The starting design is a nanobody directed at a recombinase family protein from Kribbella.

Target sequence: MKLVHGDIMEIREKQKPYVAVYIRELPMMSASDFRRARDGLIRFGQSRGLKVDDIFEEKLESVPDAFTQMIAKLQAVKGNVLIIPGVHHLTGLGNHPMEVLAAFHSYGIEILIAGHVE

Starting nanobody: QVQLVESGGGLVQAGGSLRLSCAASGRTFDIFNMGWFRQAPGKEREIVGAIIWSLGLTYYADSVRGRVTISRDYAQNTVYLQMNSLKPEDTAVYYCAASSSPGLSRFVRGSEDNYWGQGTQVTVSS

A model of the two together, with the target as the first chain:
């Protein structure tokens, strides 16, 4: 529904997307490296005018619980943005990380890849 | 409030293939995860694989990765398990399961909160 004169304030509020960060522990990553990478994703979002609402951190373990909790949240909210450090953080689901990206795209989730958090 | 009915079990020769089906009915709009477990004689029930229902993304146990495929018919609330290159070690009762919560770890551990089918026997002969 579009509103004409209250619309700028309501549209800007509704155009403020829910922004999630997903980051997975990696075998070669120290605790300080992980925190630095996580903080870097928040700054990456800020540089794009995005305020991160939730951070989903996946443990090194094989079952991606943080991932499925994130999916539940993203499905509850429209206009979603997901920030990840790289596609290799999506391994373990589907047959290939590109399948995961395609599934998110079909659900209307915009994925931003920061590219510098290994 | 979710009922699960498996089909497709039976006897198959080693090296063969088998496809299991599981149809969900009832309050199926609440399903978050579906998947397959198996229980061999004298062993604990173990996860085979899972599918995040809305996205169609799959998770597989390491013991079967590369030999099984889980797929779904979203419109008919049906999940499938395609098993290839079957070994005698795959002999088990196979159970369909579903959950209404997003916790994949709780699902794959075989939580009592999961909905469970009655099971279908798969026997792999040498």
């Amino acid at each position: 529904m579009k509103l004409v004169h209250g619309d700028i304030m309501e549209i800007r509020e509704k155009q403020k997307p829910y922004v999630a960060v997903y980051i997975r522990e990696l075998p070669m990553m120290s605790a300080s490296d992980f925190r630095r990478a996580r903080d870097g994703l928040i700054r990456f979002g800020q540089s794009r005018g995005l305020k991160v609402d939730d951070i989903f951190e996946e443990k090194l373990e094989s079952v991606p619980d943080a991932f499925t909790q994130m999916i539940a949240k993203l499905q509850a909210v429209k206009g979603n943005v997901l920030i990840i450090p790289g596609v290799h953080h999506l391994t373990g689901l589907g047959n290939h990380p590109m399948e995961v990206l395609a599934a998110f795209h079909s659900y209307g989730i915009e994925i931003l890849i920061a590219g510098h958090v290994e | 409030q979710v009922q699960l009915v498996e089909s497709g079990g039976g006897l198959v020769q080693a090296g063969g293939s088998l496809r299991l089906s599981c149809a969900a009915s009832g309050r199926t709009f609440d399903i978050f995860n579906m998947g397959w477990f198996r229980q061999a004689p004298g062993k604990e029930r173990e996860i085979v694989g899972a599918i995040i229902w809305s996205l169609g993304l799959t998770y597989y146990a390491d013991s079967v990765r590369g030999r099984v495929t889980i797929s779904r018919d979203y419109a008919q609330n049906t999940v499938y398990l395609q098993m290839n290159s079957l070994k005698p070690e795959d002999t088990a009762v196979y159970y369909c399961a579903a959950s209404s919560s997003p916790g994949l770890s709780r699902f794959v551990r075989g939580s009592e909160d999961n909905y469970w089918g009655q099971g279908t026997q798969v026997t792999v002969s040498s």

Residues are numbered sequentially along each chain, not by an antibody scheme. The binder's CDR2 lies against target helix residues, including I71, A103 and Y107, and reaches the loop at target G94. CDR3 meets target V63, P64, D65 and T68, while F32 of CDR1 rests on target I71 and A72. All structures and binding outcomes here are computer predictions, not measurements.

## Round 1: position 58

Problem: Binder T58, in CDR2, makes a backbone-to-backbone hydrogen bond with target G94. Is swapping T to V at position 58 favourable?

Solution: Yes, it is predicted to be favourable, and this becomes the current lead. Valine keeps the same backbone bond, so the contacts do not explain the gain.

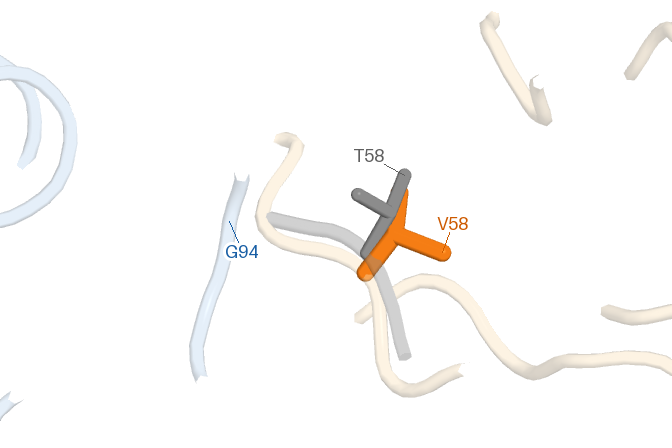
T to V at position 58 beside target G94, with the old side chain gray, the new one orange and the target blue. These views use one predicted model apiece and draw its polar contacts as dashes; the text follows the consensus of the predictions, so the two can differ.

## Round 2: position 104

Problem: Binder L104, in CDR3, nestles against target V63, P64 and T68, and its backbone bonds to D65. What verdict does L to S at position 104 earn?

Solution: Unfavourable; predicted binding drops sharply, and the lead stands. The variant cannot be placed on the target with confidence. Small, polar serine probably cannot replace leucine's hydrophobic contact.

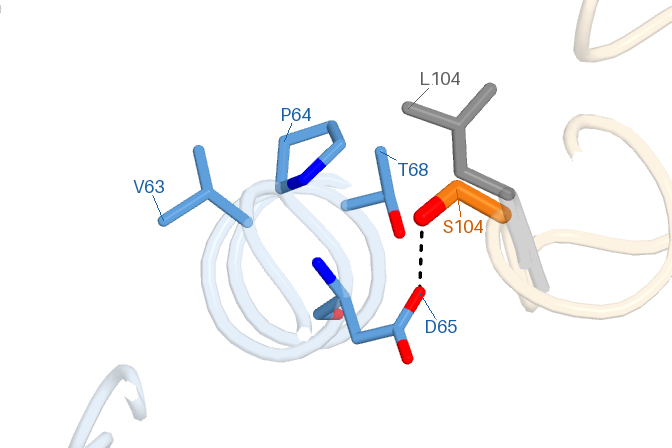
L to S at position 104, with target V63, P64, D65 and T68.

## Round 3: position 59

Problem: Binder Y59, in CDR2, leans on target V63 and P64. Does Y to T at position 59 damage the interface?

Solution: Yes, binding likely suffers badly, so the lead is unchanged. Threonine only grazes target G92 and seems too short to cover the nonpolar pair as the ring does.

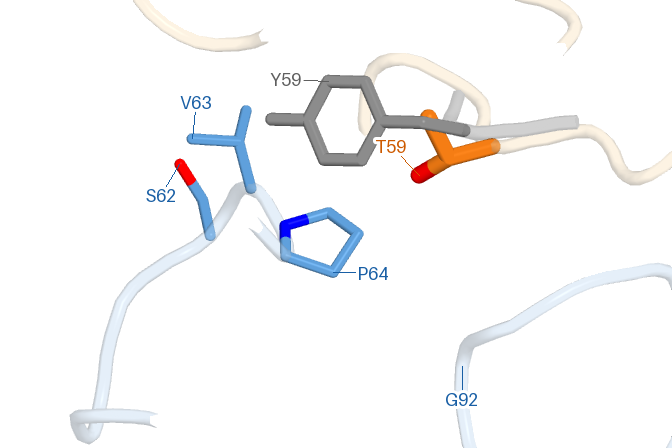
Y to T at position 59, with target S62, V63, P64 and G92.

## Round 4: position 105

Problem: Binder S105, in CDR3, hydrogen-bonds to target D65 through both backbone and side chain. Should we keep or drop S to R at position 105?

Solution: Keep it; predicted binding improves, making this the current lead. Arginine retains the backbone bond and forms a salt bridge with D65, while binder L104 gains a backbone bond to target T68. Pairing opposite charges plausibly helps.

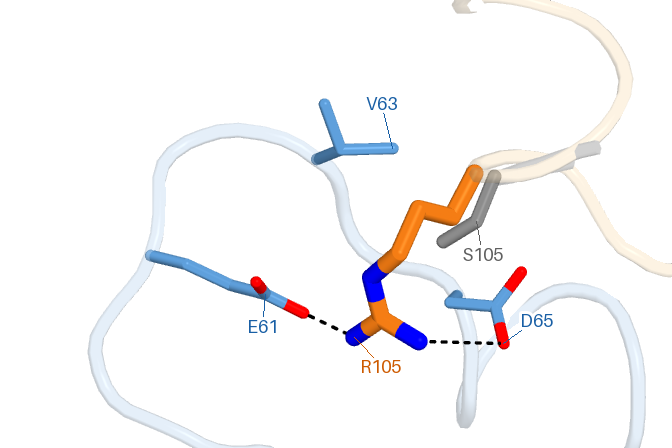
S to R at position 105, with target E61, V63 and D65.

## Round 5: position 59

Problem: The ring of binder Y59 still covers target V63 and P64. Is Y to N at position 59 a favourable change?

Solution: No, it is predicted to be strongly unfavourable and is set aside. Asparagine touches P64 and bonds to the backbone of target G92, but leaves V63, and binder I52 loses target L93. As with threonine, a small polar group appears a poor substitute for the ring.

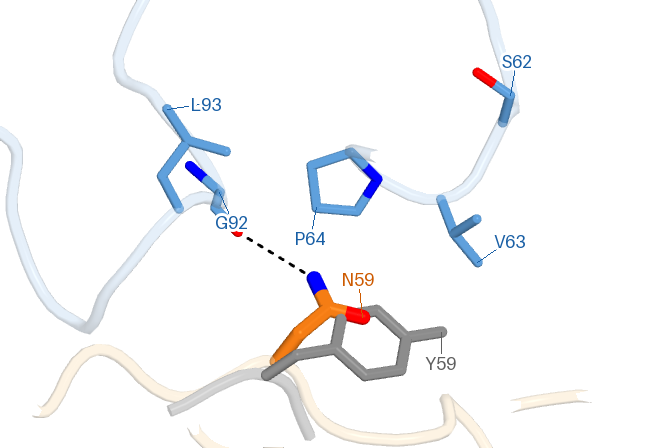
Y to N at position 59, with target S62, V63, P64, G92 and L93.

## Round 6: position 57

Problem: Binder L57, in CDR2, sits against target F67, E99, V100 and A103. What is the verdict on L to F at position 57?

Solution: Unfavourable; modelled binding falls steeply, and leucine stays. The ring reaches target F104 but gives up E99, and binder I52 loses target L93. The extra bulk may shift the loop out of its fit.

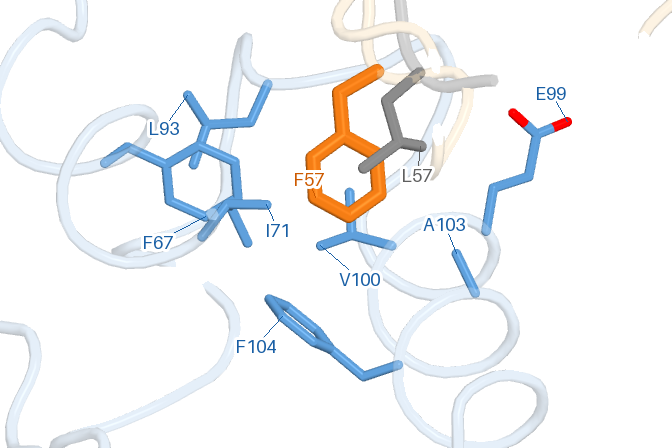
L to F at position 57, with target residues including F67, E99, V100, A103 and F104.

## Round 7: position 52

Problem: Binder I52, in CDR2, contacts target F67, T68 and L93. Does I to L at position 52 harm the interface?

Solution: No, binding likely holds, and the lead keeps isoleucine. Leucine stays on T68 and trades F67 and L93 for I71, apparently an even exchange of hydrophobic contacts.

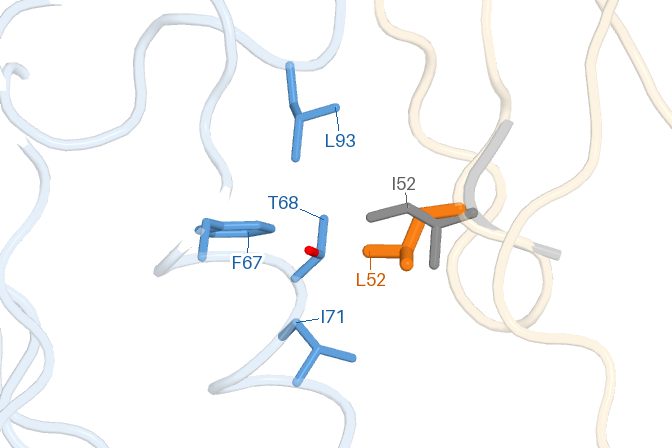
I to L at position 52, with target F67, T68, I71 and L93.

## Round 8: position 108

Problem: Binder V108, in CDR3, rests on target V63. Would you keep or drop V to L at position 108?

Solution: Drop it; predicted binding suffers heavily. Leucine still touches V63, but binder P102 loses target Q69. The longer side chain may nudge CDR3, though the contacts hardly account for so large a loss.

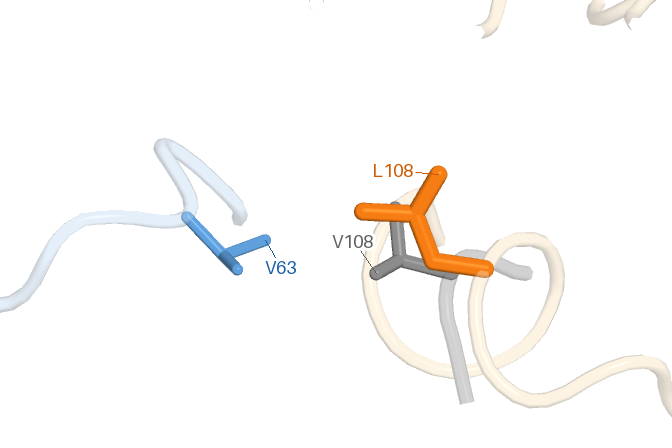
V to L at position 108, with target V63.

## Round 9: position 104

Problem: Binder L104 lies against target V63, P64 and T68, with backbone bonds to D65 and T68. Is L to F at position 104 favourable?

Solution: No, it is predicted to be unfavourable, so leucine remains. Phenylalanine meets the same residues, and binder R105 gains target V63, but the backbone bond to T68 goes. The ring probably supplies the nonpolar surface serine lacks while fitting less well than leucine.

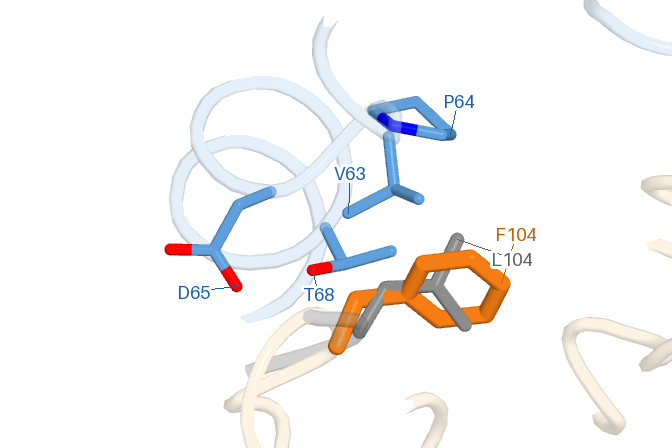
L to F at position 104, with target V63, P64, D65 and T68.

## Round 10: position 55

Problem: Binder L55, in CDR2, tucks among target I71, A103, F104 and Y107. What verdict would you give L to V at position 55?

Solution: Unfavourable; computed binding goes far down, and the lead stands. Valine retains only Y107, and binder P102 loses target Q69. The shorter side chain probably cannot fill this hydrophobic patch between helices.

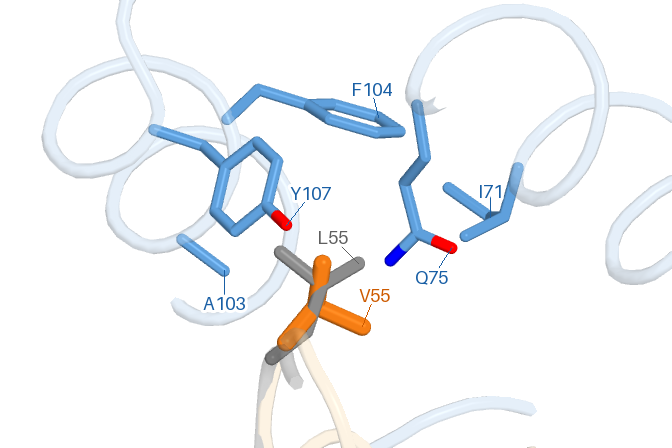
L to V at position 55, with target I71, Q75, A103, F104 and Y107.

## Round 11: position 33

Problem: Binder N33, in CDR1, has no lasting contact with the target. Does N to F at position 33 damage the interface?

Solution: No, it likely benefits binding, and this becomes the current lead. Phenylalanine settles against target T68, although binder R105 loses its salt bridge and binder V108 leaves target V63. The added nonpolar contact seems to outweigh those losses.

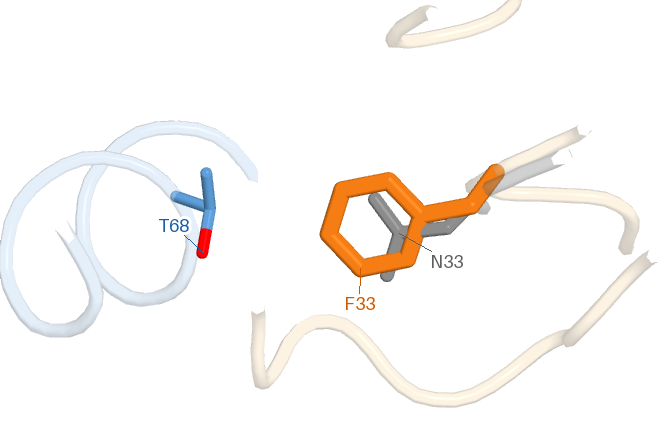
N to F at position 33, with target T68.

## Round 12: position 29

Problem: Binder F29, in CDR1, makes no consistent contact with the target. Is F to S at position 29 one to keep or drop?

Solution: Either way; predicted binding hardly shifts, and the lead retains phenylalanine. Serine also stays clear of the target, which probably explains the indifference.

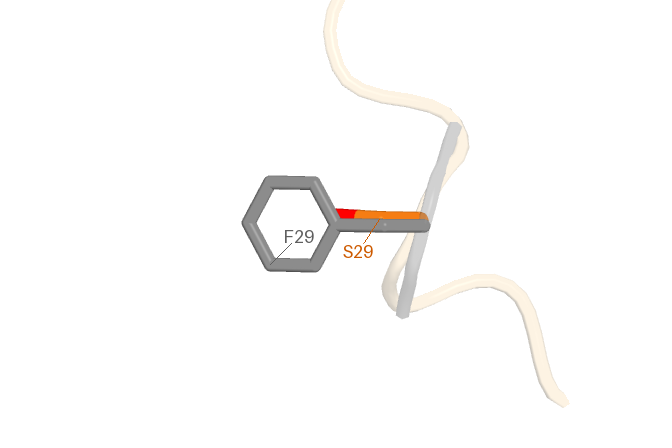
F to S at position 29, with no target residue near enough to draw.

## Round 13: position 104

Problem: Binder L104 still covers target V63, P64 and T68 and bonds through its backbone to D65 and T68. Is L to K at position 104 favourable?

Solution: No, it is predicted to be very unfavourable and is discarded. Lysine merely brushes D65. Binder R106 gains a salt bridge to D65, and binder I52 and L57 gain target F67. However, R105 loses its backbone bond, Y59 leaves target V63 and I52 leaves target L93. A charged side chain seems ill suited to leucine's largely nonpolar seat, even beside an aspartate.

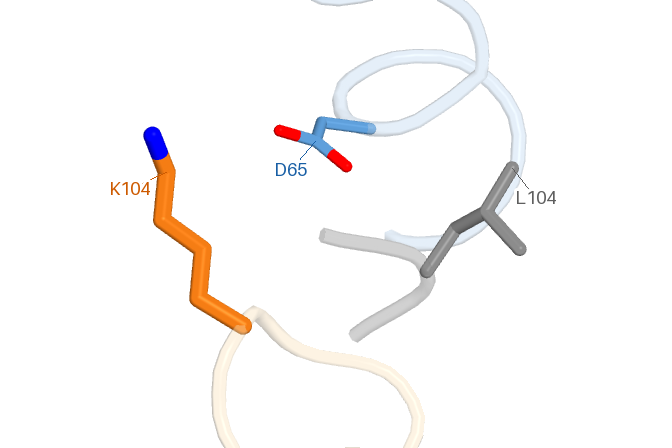
L to K at position 104 near target D65, with the old binder overlaid on the new pose.

## Round 14: position 58

Problem: Binder V58 bonds backbone to backbone with target G94. What verdict goes to V to T at position 58, which restores the starting residue?

Solution: Neutral; predicted binding is about flat, and valine stays. The G94 bond persists, and binder R105 regains its salt bridge with target D65. Valine's advantage in round 1 may therefore depend on the rest of the binder.

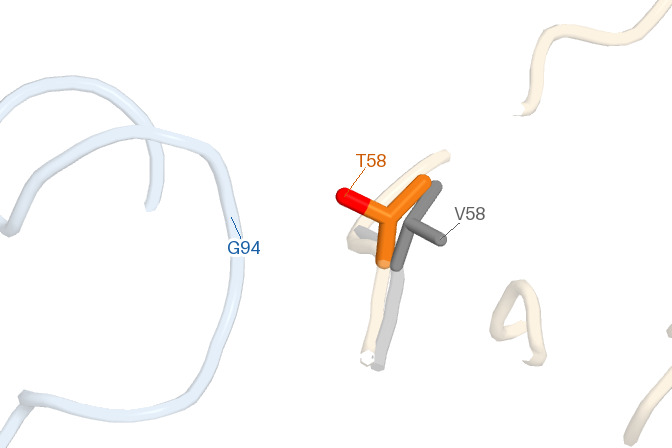
V to T at position 58, with target G94.

## Round 15: position 103

Problem: Binder G103, in CDR3, lightly skims target D65, T68 and Q69. Does G to A at position 103 hurt the interface?

Solution: No, binding likely holds, and the lead keeps glycine. Alanine skims D65 and Q69, while binder L104 loses its backbone bond to target T68. The added methyl appears tolerated without offering a benefit.

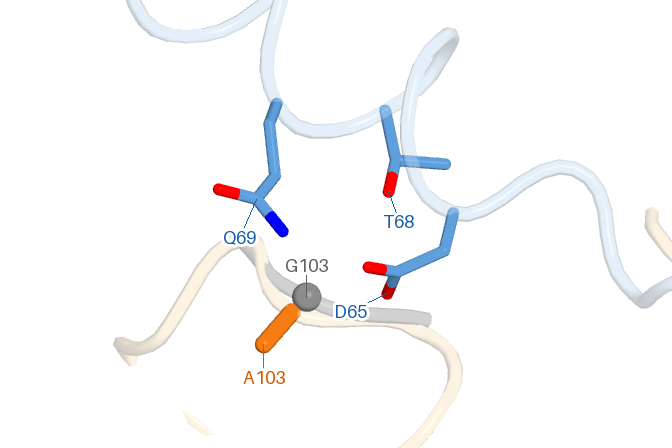
G to A at position 103, with target D65, T68 and Q69.

## The resulting design

The best design is the lead from round 11, carrying T to V at position 58, S to R at position 105 and N to F at position 33. It is predicted to bind far better than the start, with a confidently modelled interface.

Final nanobody: QVQLVESGGGLVQAGGSLRLSCAASGRTFDIFFMGWFRQAPGKEREIVGAIIWSLGLVYYADSVRGRVTISRDYAQNTVYLQMNSLKPEDTAVYYCAASSSPGLRRFVRGSEDNYWGQGTQVTVSS

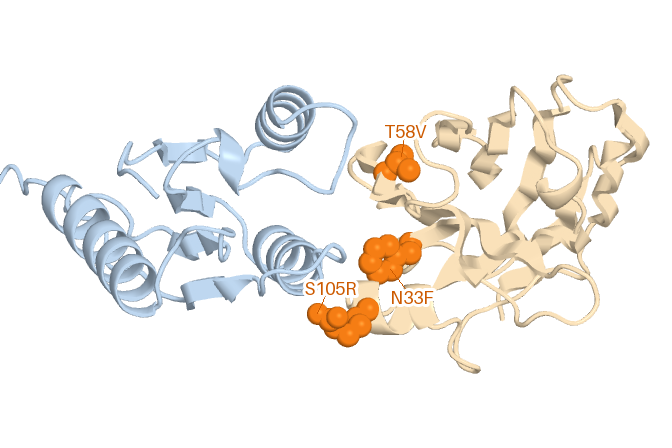
The whole final complex, with the target pale blue, the binder pale orange and side chains that differ from the start as orange spheres.

## What this target wants

The predictions favor closely fitted hydrophobic side chains. Binder L55 and L57 cover the helical surface around target A103, while binder Y59 and L104 cover target V63 and P64. Leucine is preferred at 55, 57 and 104, and the tyrosine ring at 59. Phenylalanine at 33 adds contact with target T68.

Around these sit hydrogen bonds from the binder's backbone to target D65, T68 and G94, and from binder S54 to target Q75. Arginine is favored over serine at 105, beside target D65, although its salt bridge is absent from the final model. Binder positions 29, 52, 58 and 103 tolerate the swaps tried.

The predictions argue against shortening 55, putting small polar residues at 59, making 104 polar or charged, and adding bulk at 57, 104 or 108.